The target was very-long-chain 3-oxoacyl-CoA synthase from Pentapetalae.

Target sequence: MAIAGNALKTNITTLGPLVLPVSEQLLFFVTLVARKNSSTRIKPYIPDFKLAFDHFCIHAGGRAVIDELEKNLRLEPIHVEASRMTLHRFGNTSSSSIWYELAYIEAKGRIRKGQRVWQIAFGSGFKCNSAVWEALRNVKPSANSPWLDCIDRYPVKILH

Starting minibinder: QYYRPQYVISVVLVDDDDDDDTELVLFALALSLRLRLDDDDDDDKSFTFTTTTKNFDLTVIAFS

Co-folded model of the target and the binder:
């Protein structure tokens, strides 16, 4: 997590207690206390943010950041699909990428009422921003969605 | 309107300090903020918290 290291760590440590069930908060806290009180190295507990969020939008400068977040947060391929397909279809769209990603999830018909979306952006290696949204209804793609003409062709296999 | 904002969290690092005590302080702060938000029944009030330390700038916006 070198690119997004301490900024991400600070961001998710702040976000966790705001969005996670008490059981995850207790696991994080107990592990943190045990690490400080023990001469034995105890691995930090990374909470399962899949318990708080249904959809993830990663604003990333490239494949490596998406790969790193998928690994470190233990996300599944479905959770990073929108980010990967946006990078493949449109390239690095800067600040617009999180909106292309949300549009992807909408075009796939995956946004259901009450579901939460976590948008994550990194800048310069020293900045990390999170935005959390709750869907107020099942969301259909707009008539202006950038995916309307092509969504049926996605996801595609990305070859390395 | 299709989405309600819940939180915005902005972090800007000032110093690259990897300190477990920082994590404990942040956890306690975030839990305190959550408890205040759960206890407050003012439906139309957003809440903004900003702190500046020698390690980072943190802004939390919570929407109600």
């Amino acid at each position: 997590m070198a690119i997004a290291g301490n900024a991400l760590k600070t961001n998710i440590t702040t976000l966790g207690p705001l969005v996670l069930p008490v059981s995850e908060q207790l696991l994080f806290f107990v592990t943190l206390v045990a690490r400080k009180n023990s001469s034995t190295r105890i691995k930090p507990y990374i909470p399962d943010f899949k318990l708080a969020f249904d959809h993830f939008c990663i604003h990333a400068g490239g494949r490596a950041v998406i790969d790193e977040l998928e690994k470190n947060l233990r996300l599944e391929p479905i959770h990073v699909e929108a980010s990967r397909m946006t990078l493949h279809r449109f390239g690095n769209t800067s600040s617009s990428s999180i909106w292309y990603e949300l549009a992807y999830i909408e075009a796939k018909g995956r946004i259901r009422k009450g579901q939460r979306v976590w948008q994550i952006a990194f800048g310069s290696g020293f900045k990390c921003n999170s935005a959390v949204w709750e869907a107020l209804r099942n969301v259909k793609p707009s008539a202006n969605s950038p995916w309307l003409d092509c969504i049926d062709r996605y996801p595609v296999k990305i070859l390395h | 309107q299709y989405y309600r904002p819940q939180y915005v969290i902005s972090v800007v690092l000032v110093d690259d300090d990897d300190d477990d005590d920082t994590e404990l302080v942040l956890f306690a702060l975030a839990l305190s903020l959550r408890l205040r938000l759960d206890d407050d029944d003012d439906d139309d009030k957003s809440f903004t918290f900003t702190t500046t330390t020698k390690n980072f700038d943190l802004t939390v916006i919570a929407f109600s």

All structures and effects on binding were computed, not measured, and reflect how a structure prediction model judged the interface.

The first design made two changes to the binder, Tyr2Leu and Val60His. Tyr2 lay in a loop against the target's Arg137 and Val139, while Val60, on the third strand, grazed target Thr14 and Leu18. Predicted affinity fell sharply. Leu2 kept the tyrosine's contacts, but His60 found no stable partner and the binder's helix lost some contacts. The larger, polar histidine may have disturbed the fold.

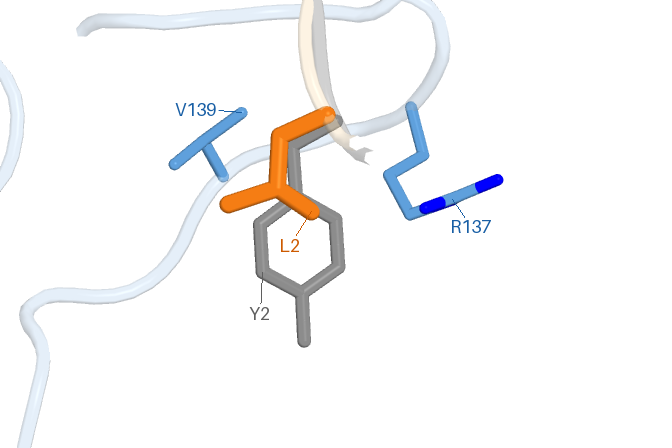
Tyr2Leu, with the old side chain in gray, the new one in orange, and target residues Arg137 and Val139 in blue. In every panel, a dashed line is a polar contact in that particular model; the discussion ignores those that don't recur across predictions.

Tyr2Ser, Leu13Met, Glu23Asp and Leu37Val came next, again on the starting binder. Leu13, on the first strand, touched target Asn6, Ala7 and Phe126. In the helix, Glu23 formed salt bridges with target Lys9 and Arg35, and Leu37 had no lasting contact. Predicted affinity was essentially unchanged. Met13 reached target Ile3, Asp23 lost the Arg35 bridge, and Ser2 kept only its backbone hydrogen bond, suggesting that the Tyr2 ring was dispensable.

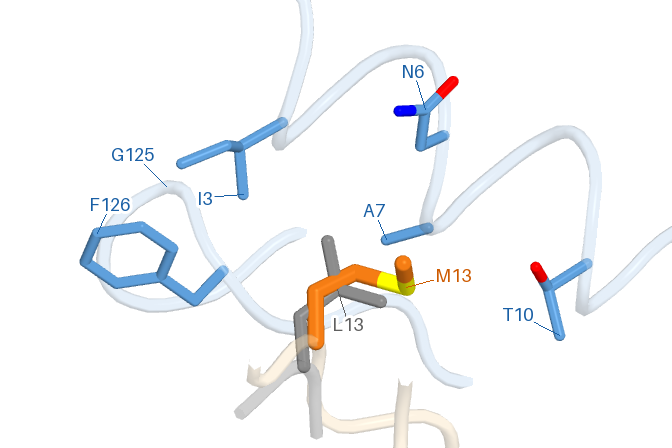
Leu13Met among target Ile3, Asn6, Ala7 and Phe126.

Ile9Tyr and Leu13Ser both altered the first strand, where Ile9 rested against target Asn11, Thr14 and Leu15. The result was a large predicted loss. Tyr9 hydrogen-bonded to Asn11 but left Thr14, and Ser13 no longer reached target Asn6 or Ala7. Aliphatic side chains probably fit this target helix better.

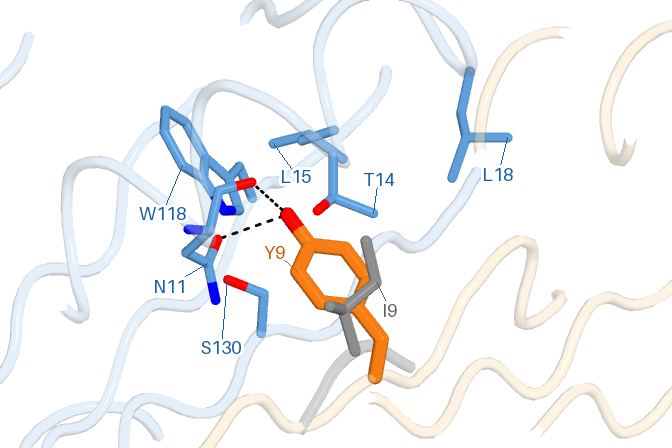
Ile9Tyr beside target Asn11, Thr14, Leu15 and Ser130.

In the helix, Glu23Leu replaced the partner of target Lys9 and Arg35, and Arg34Lys replaced a hydrogen-bond donor to the target backbone at Pro17 and Leu20. This design was predicted to bind more tightly and became the running best. Leu23 settled against target Lys9 and Thr13, Lys34 lay on Pro17 and Leu18, and the binder's Asp20 gained target Leu32. Exposed salt bridges often contribute little, so covering the nonpolar parts of lysine and threonine may have been worth more.

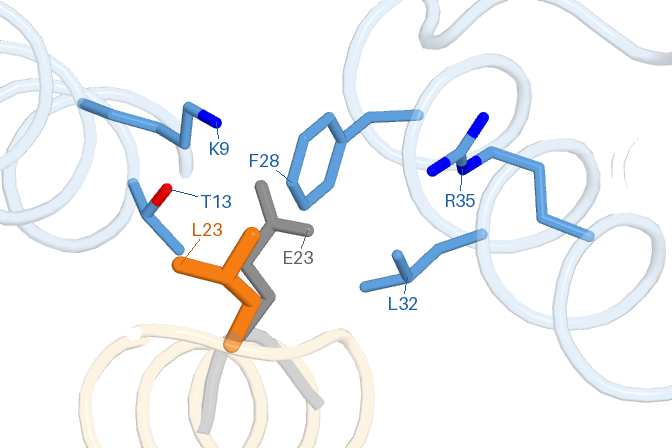
Glu23Leu with target Lys9, Thr13, Leu32 and Arg35.

To that binder were added Leu13Val, Asp20Gln, Leu24Gly and Leu37Glu. Near the start of the helix, Asp20 paired with target Arg35, and Leu24 touched Phe29, Leu32 and Lys36. The predicted effect was strongly negative. Val13 kept its neighbors, but Gln20 and Glu37 held nothing and Gly24 only brushed Leu32. Losing a salt bridge and a hydrophobic patch together was the likely cost.

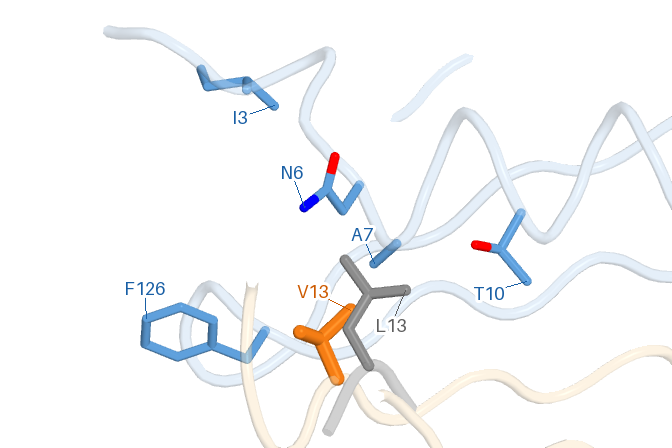
Leu13Val near target Asn6, Ala7 and Phe126.

Gln6Ile was paired with Lys34Leu. Gln6, on the first strand, hydrogen-bonded to target Arg116 and Glu134, while Lys34 touched Pro17 and Leu18. Predicted affinity dropped steeply. Ile6 sat against both charged residues without those hydrogen bonds, and Leu34 lost Pro17. A hydrocarbon side chain probably left the target's charges poorly satisfied.

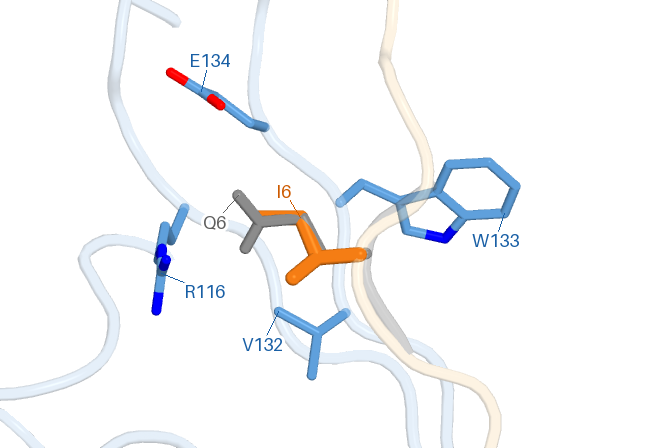
Gln6Ile against target Arg116, Val132, Trp133 and Glu134.

Leu13His and Ala30Pro changed the strand residue beside target Asn6 and Ala7 and the helix residue facing target Thr14 and Pro17. The design was predicted to bind far more weakly. His13 added hydrogen bonds, but Pro30 lost Thr14, and the binder's Asp18 and Asp20 lost their salt bridges. Proline lacks a backbone amide hydrogen and may have distorted the helix.

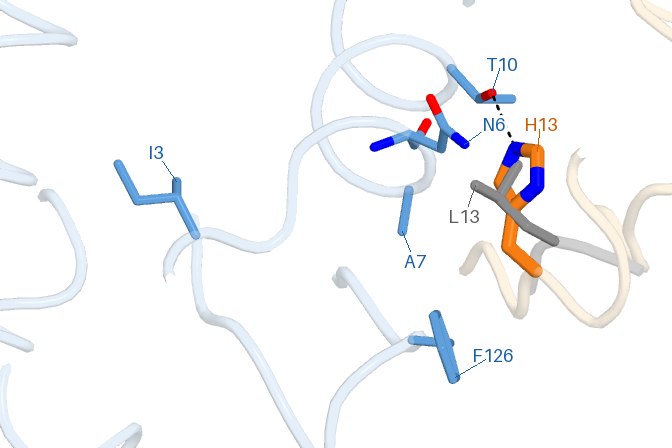
Leu13His with target Asn6, Ala7, Thr10 and Phe126.

Gln6Arg and Asp20Arg replaced the binder's links to target Arg116 and Glu134 and to target Arg35, respectively. Predicted affinity fell. Arg6 made a salt bridge with Glu134 but gave up Arg116, while Arg20 put a positive charge beside Arg35. Repulsion there plausibly helped outweigh the new pairing.

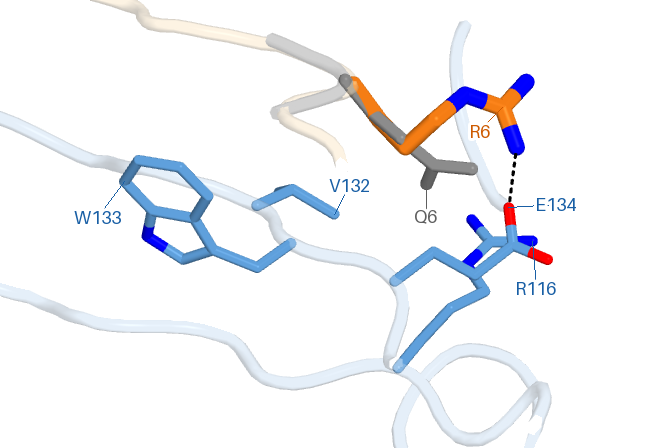
Gln6Arg near target Arg116 and Glu134.

Val11Ile and Val12Glu altered neighbors on the first strand, with Val11 touching target Thr10 and Asn11 and Val12 touching Lys127. Predicted affinity rose, making this the running best. Ile11 kept its contacts and also leaned on target Cys128, while Glu12 stayed against Lys127. Fuller packing or favorable charge could explain the gain, although no salt bridge appeared at Glu12.

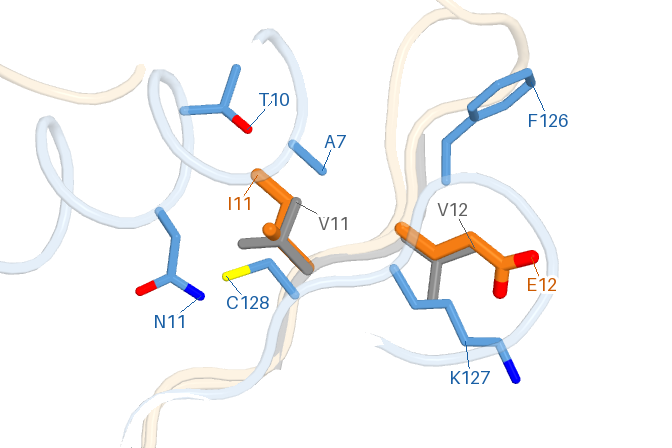
Val11Ile and Val12Glu with target Thr10, Asn11, Lys127 and Cys128.

The next design combined Tyr3Arg, Arg4Ile, Pro5Trp and Val14Ile. Tyr3 nestled among target Leu102, Ile111, Trp133, Ala135 and Val139 and hydrogen-bonded to Glu106. Arg4 paired with target Glu134, Pro5 touched Trp133, and Val14 skimmed Phe126. A large predicted loss followed. Arg3 formed a salt bridge with Glu106 but abandoned much of the hydrophobic pocket, and Ile4 lost the bridge to Glu134. Both probably mattered, while Trp5 and Ile14 gained no partners.

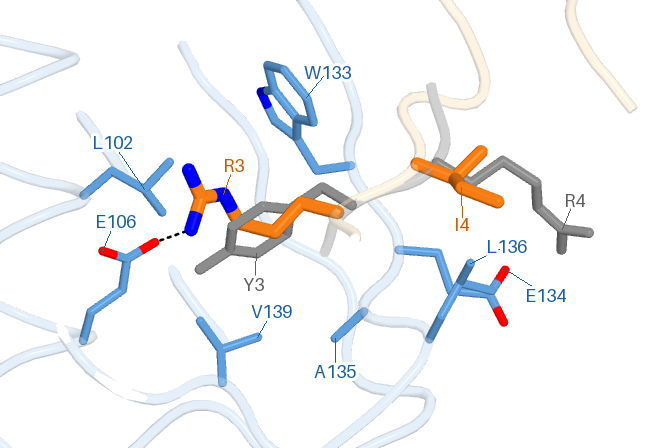
Tyr3Arg and Arg4Ile among target Leu102, Glu106, Trp133 and Glu134.

Phe27His and Ala30Phe sat a helical turn apart. Phe27 touched target Pro17, Gln25, Phe28 and Phe29, and Ala30 faced Thr14 and Pro17. Predicted affinity fell far below the running best. His27 lost Phe28, Phe30 reached nothing new, and contacts slipped along the binder's first strand. Histidine may have been too polar for the aromatic patch, or phenylalanine too bulky for alanine's place.

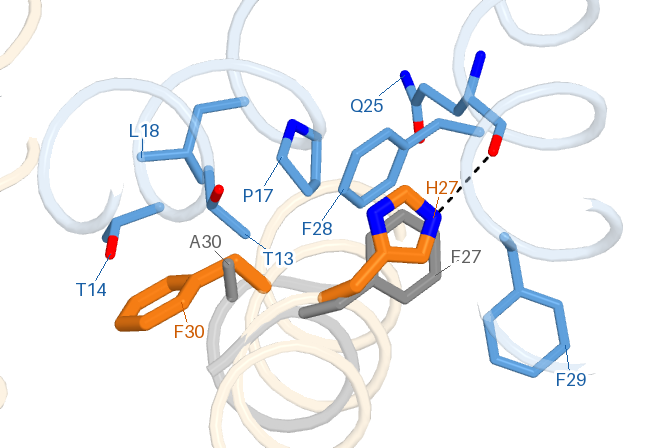
Phe27His and Ala30Phe facing target Thr14, Pro17, Phe28 and Phe29.

Gln6Lys changed the partner of target Arg116 and Glu134, alongside Leu23Gln at a residue now touching target Lys9, Thr10, Thr13 and Leu32. The predicted effect was negative. Lys6 paired with Glu134 but came close to the positive Arg116, and Gln23 hydrogen-bonded to the threonines while losing Lys9. The new bonds apparently did not repay the repulsion and lost nonpolar contact.

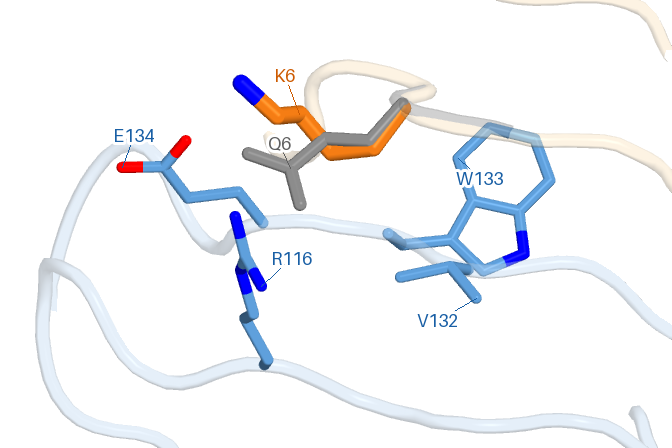
Gln6Lys beside target Arg116 and Glu134.

Ile11Thr and Ala30Leu followed, with Ile11 lying against target Thr10, Asn11 and Cys128 and Ala30 against Thr14 and Pro17. This binder was predicted to bind much more weakly. Thr11 made new hydrogen bonds, but the binder shifted on the target and Leu30 had no persistent contact. A larger residue at position 30 may have pushed the helix out of place.

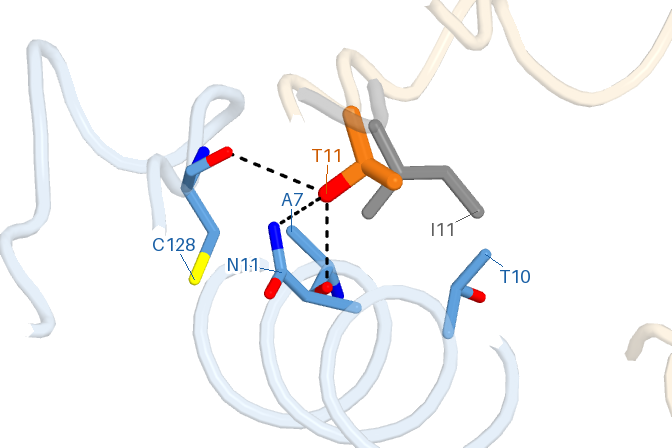
Ile11Thr among target Ala7, Thr10, Asn11 and Cys128.

Tyr3Leu and Phe27Thr replaced the rings in the target's Leu102 and Trp133 pocket and on its Phe28 and Phe29 patch. The predicted loss was large. Leu3 retained only part of the pocket and no hydrogen bond to target Glu106, while Thr27 lost touch with the target. The smaller side chains probably could not fill these sites, though their separate costs remained unknown.

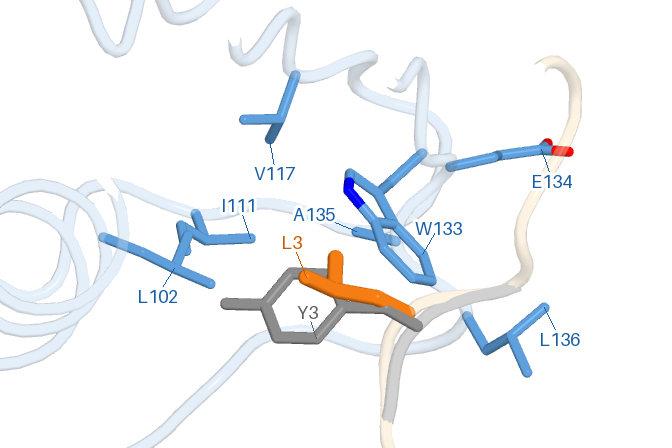
Tyr3Leu with target Leu102, Ile111, Trp133 and Ala135.

Another design carried Pro5Gln, Ile9Val, Ala30Gly and Asp57Asn. Pro5 touched target Trp133, Ile9 and Ala30 faced the target surface around Thr14, and Asp57 had no regular partner. The predicted effect was positive, and all four changes entered the running best. Gln5 kept Trp133, Val9 kept most of its contacts, and Asn57 stayed unengaged. Gly30 only grazed the target, but the binder's Leu31 now reached target Pro17. Smaller side chains may have let the helix sit closer, or removing proline may have eased the strand.

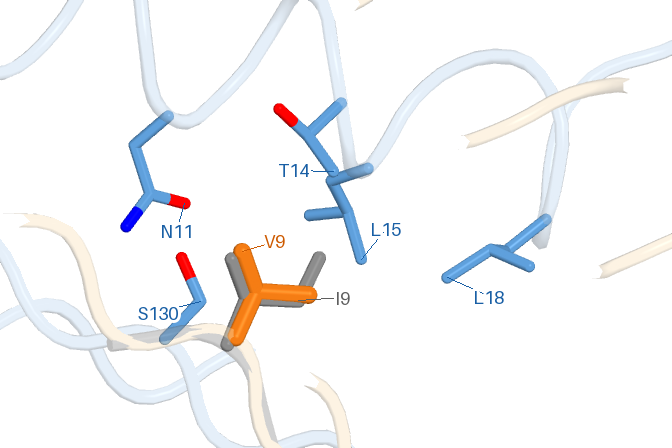
Ile9Val beside target Asn11, Thr14, Leu15 and Leu18.

Arg4Tyr, Gln6Leu, Leu37Ile and Val60Leu were then tried together. Arg4 and Gln6 both engaged target Glu134, whereas Leu37 and Val60 made little or no contact. Predicted affinity fell sharply. The binder could not be placed reliably, so its new contacts were unknown. Removing both polar partners of Glu134 was one possible cause.

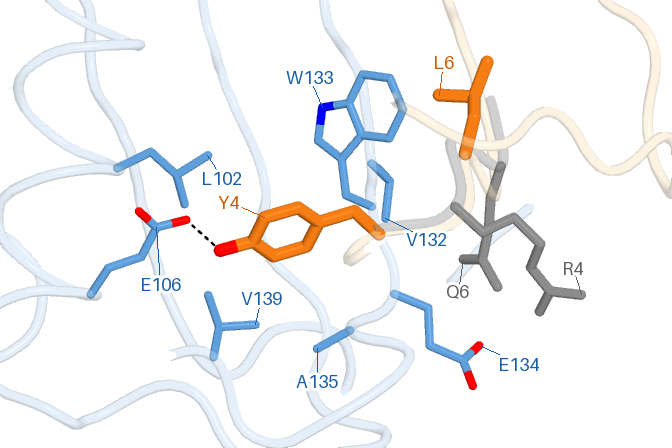
Arg4Tyr and Gln6Leu with target Val132, Trp133 and Glu134.

Leu24Glu and Phe27Glu put acids where the helix had covered target Phe28, Phe29 and Leu32. This brought a large predicted loss. Glu24 formed a salt bridge with target Lys36 but left its nonpolar neighbors, and Glu27 kept only Phe28. Charged groups are costly to pull out of water, which likely made them a poor match for this oily surface.

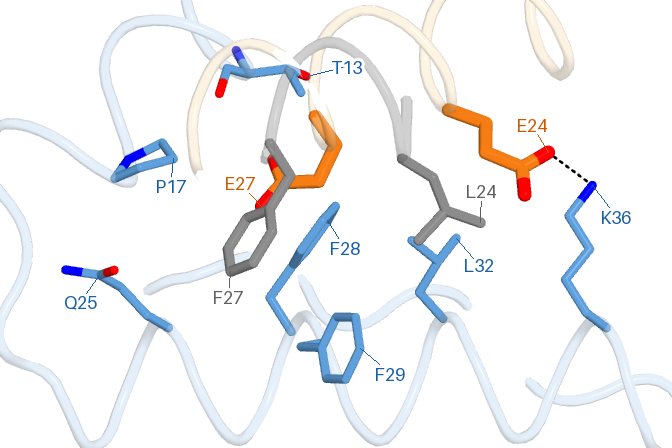
Leu24Glu and Phe27Glu facing target Phe28, Phe29, Leu32 and Lys36.

Also in the helix, Leu26Asn and Leu33Phe changed residues that touched target Thr10 and brushed target Leu18, respectively. The design was predicted to bind more weakly. Asn26 kept Thr10 and added a hydrogen bond to target Thr14, while Phe33 remained peripheral. These contacts did not explain the loss.

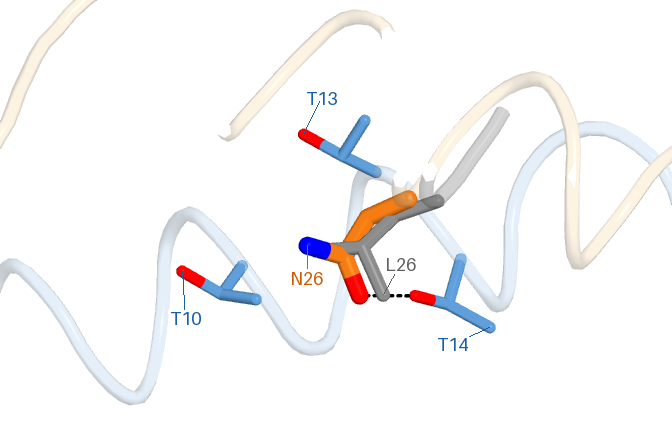
Leu26Asn near target Thr10, Thr13 and Thr14.

Tyr2Thr, Tyr7Phe, Leu13Phe and Leu33Tyr made up the next design. Tyr7 lay against target Leu18, Val19 and Val132 and hydrogen-bonded to the Leu18 backbone, while Leu13 touched Asn6, Thr10 and Phe126. The predicted effect was strongly negative. Phe7 kept its packing but lost that bond, Phe13's side chain traded Phe126 for Ala7, and the binder's Leu31 and Lys34 came off target Pro17. The tyrosine hydroxyl may have helped position the binder, though it was never tested alone.

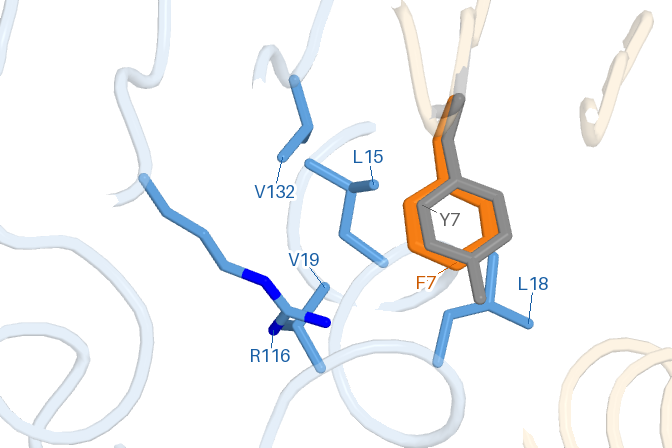
Tyr7Phe with target Leu18, Val19 and Val132.

The best design overall carried Pro5Gln, Ile9Val, Val11Ile, Val12Glu, Glu23Leu, Ala30Gly, Arg34Lys and Asp57Asn, and was predicted to bind far more tightly than the starting binder.

Its sequence: QYYRQQYVVSIELVDDDDDDDTLLVLFALGLSLKLRLDDDDDDDKSFTFTTTTKNFNLTVIAFS

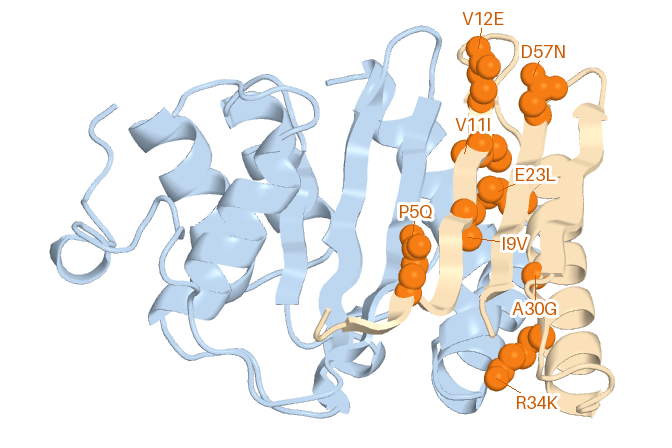
The whole final complex, with the target in pale blue, the binder in pale orange and side chains that differ from the start as orange spheres.

Because changes always came in groups, preferences at single positions remain inferences. The predictions favored a binder whose first strand paired backbone to backbone with target residues 126 to 136. Along it, they favored Tyr3 filling a hydrophobic pocket, Arg4 pairing with target Glu134, neutral Gln6 linking target Arg116 and Glu134, and Tyr7 with its hydroxyl intact. Binder positions 9, 11 and 13 did best with aliphatic side chains, and Glu12 suited the neighborhood of target Lys127.

On the binder's helix, the predictions favored Asp20 near target Arg35, a hydrophobic face of Leu23, Leu24, Leu26 and Phe27, and glycine or alanine at position 30. They argued against bulk or proline at 30, nonpolar or positive residues at 6, and small or polar replacements at 24 and 27. Designs that traded nonpolar packing for a new hydrogen bond or salt bridge repeatedly lost predicted affinity.